Substitutions in a minibinder against a VapC45 PIN-like domain

The target was a VapC45 PIN-like domain-containing protein from Hyphomicrobiales, possibly a single domain of it: MILIGDEHLSPKIIRAVCEVALRKGWRLDKVTGSDLCSREDEDWIEAFAGAGGNAILSADRAMLRRPTLMKKISDLKLIGIYLPSEWAEARRQYQAAHILYWWPKIEQTIETSAPGSAWIVPKGFNSGELRLYIDKQMPAPTKAAVK

The starting design was a 94-residue minibinder: GAEEEERRERRRERRREMLQRFITLLANILAVSEKNRDSPGNPVTEELVEKAFKLFVRFVSRYLDPDDDDADFDEEDEEDLEELEELLEELRER

Predicted structure:
Amino acid sequence: MILIGDEHLSPKIIRAVCEVALRKGWRLDKVTGSDLCSREDEDWIEAFAGAGGNAILSADRAMLRRPTLMKKISDLKLIGIYLPSEWAEARRQYQAAHILYWWPKIEQTIETSAPGSAWIVPKGFNSGELRLYIDKQMPAPTKAAVK
Amino acid sequence: GAEEEERRERRRERRREMLQRFITLLANILAVSEKNRDSPGNPVTEELVEKAFKLFVRFVSRYLDPDDDDADFDEEDEEDLEELEELLEELRER
């Protein structure tokens, strides 16, 4: 599995995940400090998918309110993992703790979910699961396939 | 020299292992807490979860600051982690 963290995630957090929690054989890249930096979201996401990327990790809650972008992510068969609002703007050490705690469940979700699905990491520290995000602003994809 | 670089790498490995061990411990504590949630008024379980979370944030904070020579986990940190592990084992055996 090849993952990428968006510009809203500190490179120090991404490095900590790579060093401590990331499963062997998996990659977690970062947009910050890469050749994808300074591109619009549509462009770097498309480039990432074209390079064989499988999933995105984002602290940018505004992505969930952009239906055209969310459709592109889904159409590219990317799995989206999004931080809850409570943690997306948290101080670095708290955001890192939240991500590191949930990281095994994030990996499990990526392994077992349908490509193109979007998931929200729980806000609490509990033994729950990631929550499937349903875009209330767009019709279900199966309705589009029926017409 | 080479000896000092080997000591630094061993410290980094130990730091990674301590944090990995803690992530596993925290998941186990929360699983016990959920098993016991139908037993209201179990303050030991709630106290254990709160203590574990505060300690976890401290460990993560130290890990994120690798440029500080004092960022290594000390004997007190290891003892705190071992205490949590012992408490969890006692709760599981009941």

The site comprised a helical stretch of the target from Lys12 to Val20, another from Trp87 to Tyr101, and a loop carrying Phe125, Asn126 and Ser127. The binder faced it with two helices. All structures and effects described here were predicted, and none rests on a binding measurement. Each round made substitutions in the best design so far, called the parent.

Round 1 combined Glu34→Asn with Tyr63→Gly, and predicted affinity was far lower. In the parent, Glu34 on the binder's first helix hydrogen-bonded to the side chain and backbone of target Ser127. Tyr63, on the second helix, lay against target Ala16 and Val20 and hydrogen-bonded to Glu19. The variant could not be placed reliably on the target. Asparagine has a shorter reach and glycine has no side chain, so either could have removed an anchor.

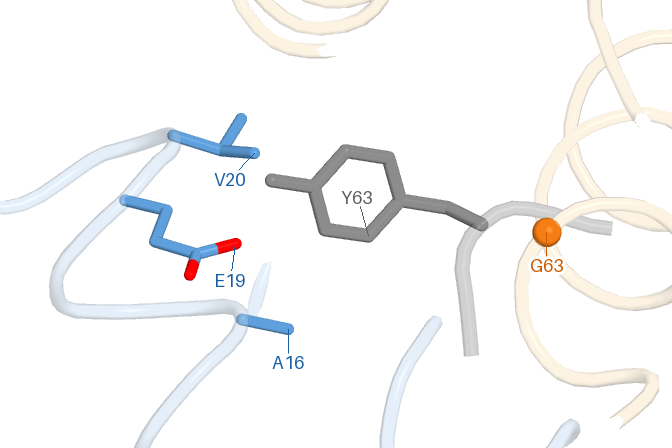
Tyr63→Gly overlaid on the parent's pose near target Ala16, Glu19 and Val20, with the old side chain gray, the new residue orange and the target blue. The close-ups each come from a single predicted structure, whose polar contacts are dashed; the description keeps to bonds found in a majority of the models.

In round 2, Ala27→Gly and Leu64→Ala were expected to hurt badly. Binder Ala27 had only grazed target Tyr101, whereas binder Leu64 had nestled among target Lys12, Arg92, Gln93 and Ala96. No dependable complex emerged. Alanine probably left the leucine's space unfilled, and glycine may have loosened the first helix.

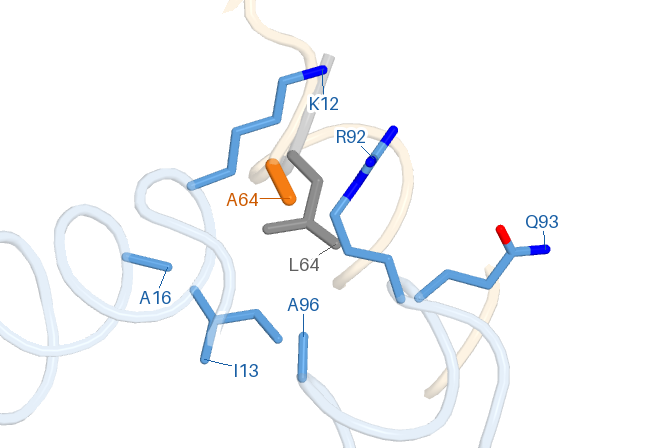
Leu64→Ala among target Lys12, Ile13, Ala16, Arg92, Gln93 and Ala96.

Round 3 tried Leu26→Lys and Phe56→Tyr, which gave much lower predicted affinity. The binder's Leu26 had rested on target Tyr101 and its Phe56 on target Ala97, but the variant's position was uncertain. Both substitutions put polar groups at nonpolar contacts, which can be costly when those groups shed water without finding a partner.

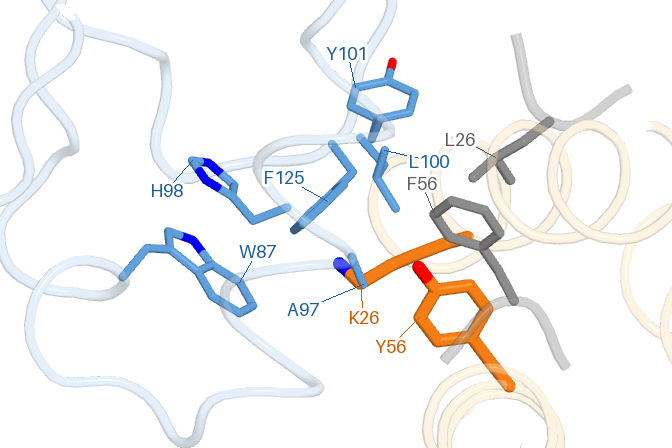
Phe56→Tyr and Leu26→Lys with target residues including Ala97, Leu100, Tyr101 and Phe125.

Round 4 paired Ile23→Val with Phe56→Tyr, and predicted affinity again fell steeply. Binder Ile23 had brushed target Val20 and Leu100, and valine would have had less reach. With no trustworthy model of the complex, the recurrence of Tyr56 suggested, without proving, that a hydroxyl was unwelcome near target Ala97.

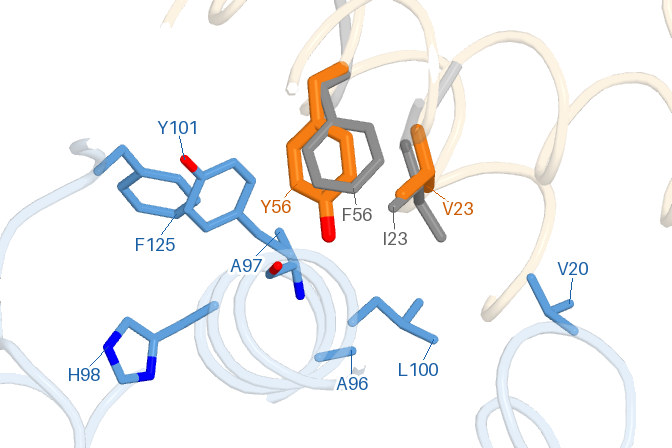
Phe56→Tyr and Ile23→Val overlaid on the parent's pose near target Val20, Ala97, Leu100 and Tyr101.

Gln20→Pro and Glu34→Asn, in round 5, were expected to hurt severely. Binder Gln20 had leaned on target Val20 and hydrogen-bonded to its backbone. Proline cannot donate that bond and tends to break helices, while Asn34 may have fallen short of target Ser127. The variant's own contacts could not be established.

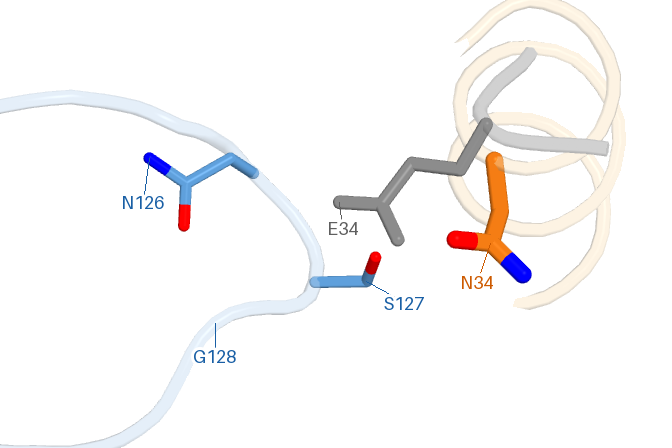
Glu34→Asn overlaid on the parent's pose beside target Asn126, Ser127 and Gly128.

Round 6 joined Glu34→Asn to Ser61→Tyr, for a far lower predicted affinity. Binder Ser61 had sat against target Gln93, where a bulky ring may not have fitted. Like the earlier Asn34 variants, this one had no convincing placement, which cast suspicion on that substitution although it was never tested alone.

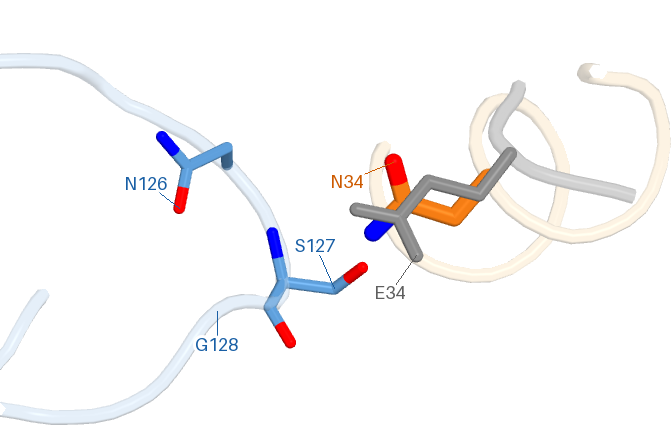
Target Asn126, Ser127 and Gly128 around Glu34→Asn, superimposed on the parent's pose.

With Leu30→Ile and Phe56→Ile in round 7, predicted affinity was lower. Binder Leu30 had contacted target Tyr101 and Phe125, and binder Phe56 had covered target Ala97. Both replacements stayed hydrophobic, so shape probably mattered at one position or both, but the new complex was too uncertain to show how.

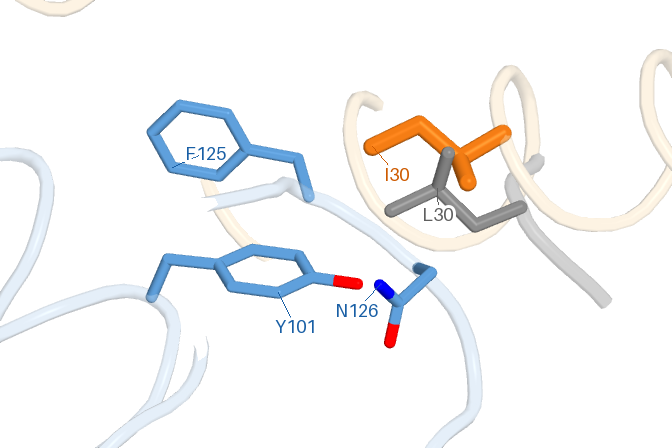
Leu30→Ile beside target Tyr101, Phe125 and Asn126.

Round 8 introduced Arg12→Asp and Ile23→Thr, a pair expected to hurt. Binder Arg12 had formed a salt bridge with target Glu19, while also lying near the like charge of target Arg15. Aspartate may have exchanged that salt bridge for repulsion, and threonine brought a polar group toward target Val20 and Leu100. No reliable arrangement was found, and the starting design remained the parent.

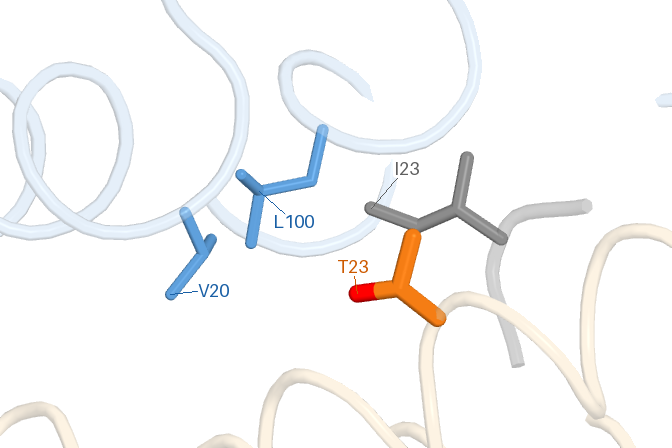
Ile23→Thr near target Val20 and Leu100.

Round 9 tried Gln20→Arg and Ser61→Thr, and predicted affinity was far higher. Binder Arg20 still lay against target Val20 but now hydrogen-bonded to the backbone of target Glu19. Arginine's long, positively charged side chain is well suited to reaching exposed carbonyl oxygens. Binder Thr61 touched target Gln93 more lightly than serine had. Elsewhere, binder Arg16 gained contact with target Val20, and binder Asp65 formed salt bridges with target Lys12 and Arg92. The benefit may therefore have come from a broader settling of the interface, and neither substitution could take sole credit. Both were carried forward.

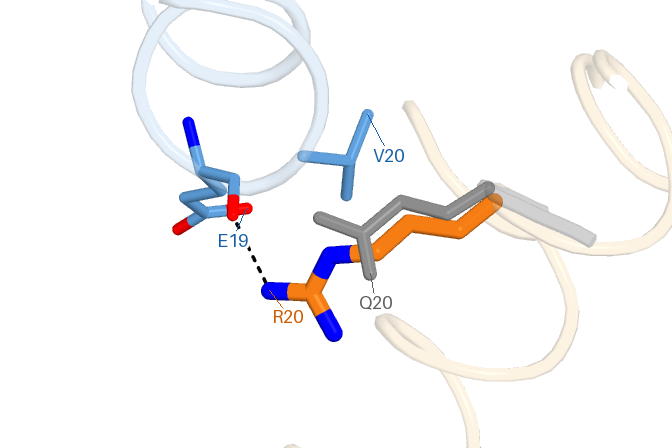
Gln20→Arg beside target Glu19 and Val20.

In round 10, Leu26→Trp and Arg94→Met were expected to help. Where leucine had met only target Tyr101, the broad ring of binder Trp26 reached both Tyr101 and Phe125. Binder Val60 also picked up target Gln93. Position 94, at the binder's end, made no lasting contact before or after, so added aromatic packing was the likelier explanation. This variant became the parent.

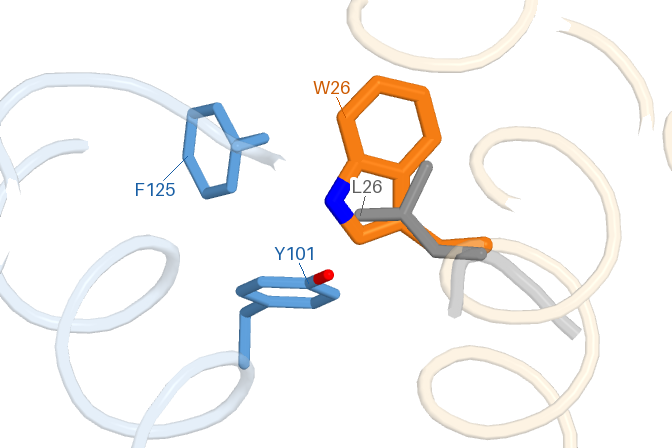
Leu26→Trp with target Tyr101 and Phe125.

Round 11 brought Arg12→Tyr, Leu30→Arg and Pro66→Met, with higher predicted affinity. Binder Arg30 kept the leucine's contacts with target Tyr101 and Phe125 and added a hydrogen bond to the Phe125 backbone, illustrating how arginine can both lie against rings and donate hydrogen bonds. Binder Arg12 had already lost steady contact in the parent, and neither Tyr12 nor either residue at binder loop position 66 held the target. Binder Val60 lost its contact with target Gln93. Position 30 offered the most visible explanation, though it was not isolated, and all three substitutions passed into the new parent.

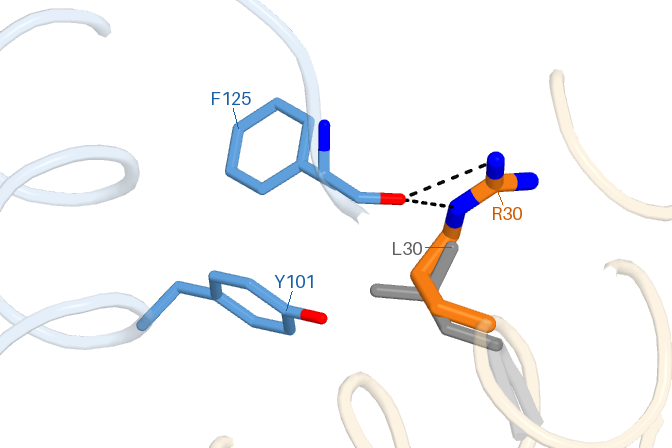
Leu30→Arg with target Tyr101 and Phe125.

Arg16→Val, Arg30→Val and Asp68→Ile left predicted affinity about unchanged in round 12. Binder Val16 met target Glu19 and Val20 as arginine had. Binder Val30 gave up the backbone hydrogen bond but retained target Tyr101 and Phe125 and added Asn126. Binder loop position 68 stayed out of steady contact, while binder Tyr12 now touched and hydrogen-bonded to target Glu19. Gains and losses may have balanced, and the parent was kept.

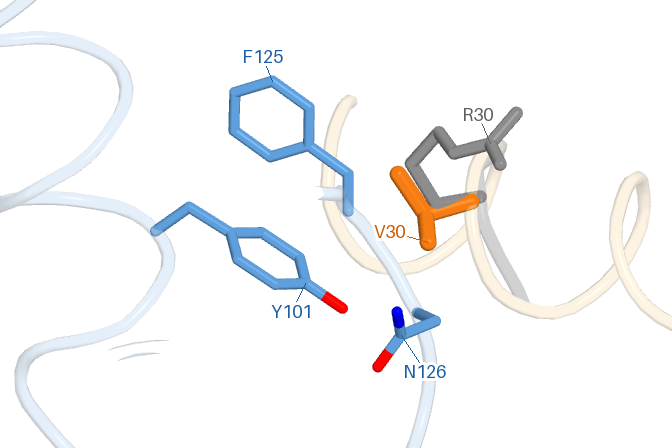
Arg30→Val beside target Tyr101, Phe125 and Asn126.

Round 13 tested Glu34→Asp and Leu64→Tyr, and predicted affinity dropped sharply. Binder Asp34 kept the charge but lost the glutamate's hold on target Asn126 and Ser127, suggesting that length mattered. Binder Tyr64 retained target Lys12, Arg92 and Ala96, added Ile13 and Gln93, and hydrogen-bonded to the Ile13 backbone. Other contacts formed too, but binder Leu19 and Ile23 left target Leu100, and binder Arg20 lost a bond it had by then acquired to the target Val20 backbone. The larger ring may have shifted the binder. The parent stood.

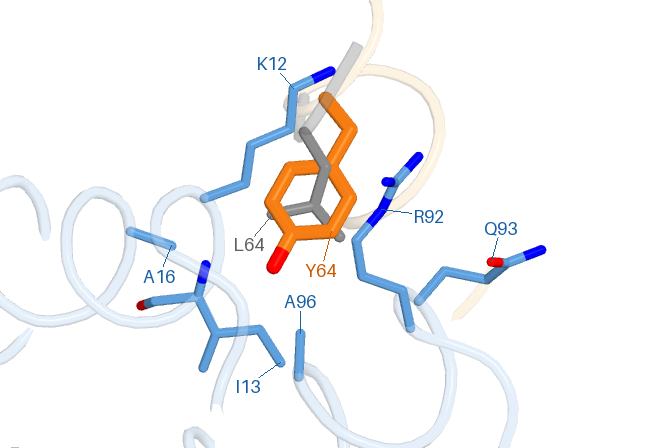
Leu64→Tyr among target Lys12, Ile13, Ala16, Arg92, Gln93 and Ala96.

In round 14, Arg16→Val and Tyr63→Phe were expected to hurt greatly. Binder Phe63 still rested on target Ala16 but lacked the hydroxyl that had bonded to target Glu19, and binder Val16 only skimmed target Glu19 and Val20. The packing on target Leu100 and the bond to the target Val20 backbone were lost again. New contacts, including a bond from binder Tyr12 to target Glu19, did not compensate. Because Val16 had been tolerated in round 12, albeit with different companions, the missing hydroxyl was the stronger suspect. Neither substitution was kept.

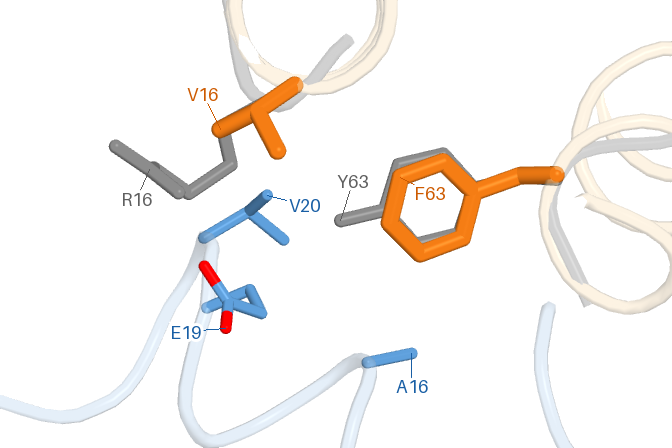
Tyr63→Phe and Arg16→Val near target Ala16, Glu19 and Val20.

Round 15 combined Arg16→Glu, Arg20→Thr and Ala27→Val, and predicted affinity was much lower. Binder Glu16 placed a negative charge beside target Glu19, where arginine had packed. Binder Thr20 lost the arginine's packing and its bonds to the backbone of target Glu19 and Val20, and binder Val27 lost the alanine's contact with target Tyr101. Repulsion and lost contacts probably outweighed new packing by binder Val60 and a salt bridge from binder Asp67 to target Lys12. The parent was unchanged.

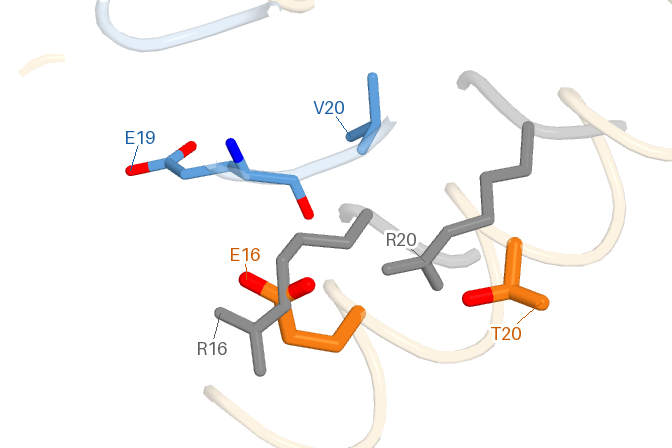
Arg16→Glu and Arg20→Thr beside target Glu19 and Val20.

Arg30→Val and Val57→Ala, in round 16, were expected to make little difference. Binder Val30 again traded the bond to the target Phe125 backbone for contact with Asn126, suggesting that the bond was dispensable. Binder Ala57 kept target Tyr94 but lost Gln93, while binder Phe53 gained target Ala97. The parent was retained.

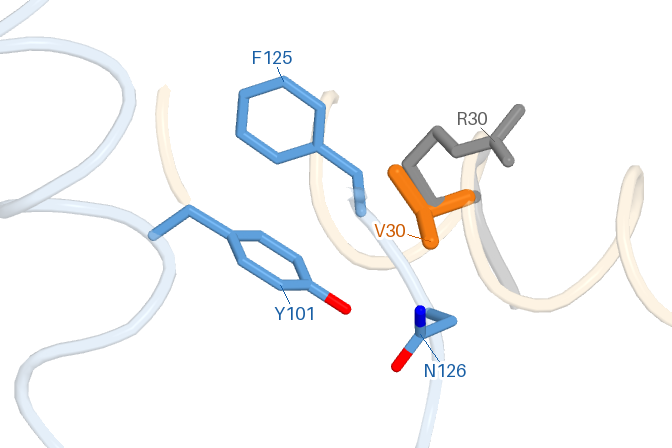
Target Tyr101, Phe125 and Asn126 around Arg30→Val.

The best design overall came from round 11 and had a confidently modelled interface, with far higher predicted affinity than the start. It carried Arg12→Tyr, Gln20→Arg, Leu26→Trp, Leu30→Arg, Ser61→Thr, Pro66→Met and Arg94→Met.

Its sequence was: GAEEEERRERRYERRREMLRRFITLWANIRAVSEKNRDSPGNPVTEELVEKAFKLFVRFVTRYLDMDDDDADFDEEDEEDLEELEELLEELREM

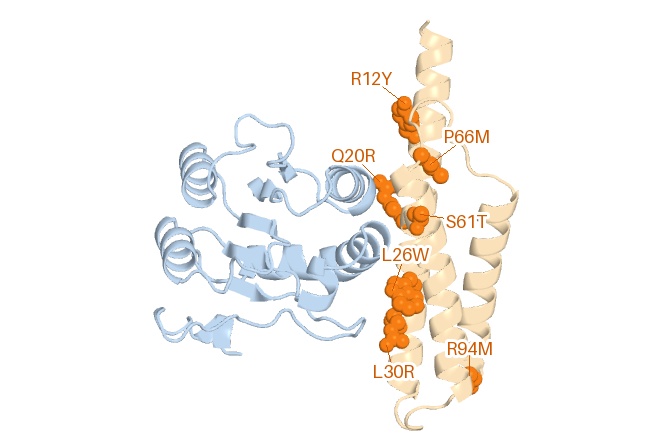
The whole final complex, with the target pale blue, the binder pale orange and the side chains that differ from the start as orange spheres.

The predictions favored a binder with a hydrophobic face and polar anchors of the proper reach. On its first helix, that meant arginine at 20 for the backbone of target Glu19 and Val20, tryptophan at 26 for target Tyr101 and Phe125, and glutamate at 34 for target Ser127. Position 30 accepted arginine or valine against the same rings, while binder Leu19, Ile23 and a small Ala27 completed the packing. On the second helix, the favored residues were Phe53 and Phe56 over target Tyr94, Phe125 and Ala97, Tyr63 with its hydroxyl on target Glu19, and Leu64 and an acidic Asp65 beside target Lys12 and Arg92.

Because substitutions always came in groups, the things to avoid were inferences. The predictions disfavored variants with shorter side chains at binder position 34, proline or threonine at 20, acidic residues facing target Glu19, lysine at 26, replacements for Ile23, Ala27, Phe56 or Tyr63, or a much smaller or larger residue at 64.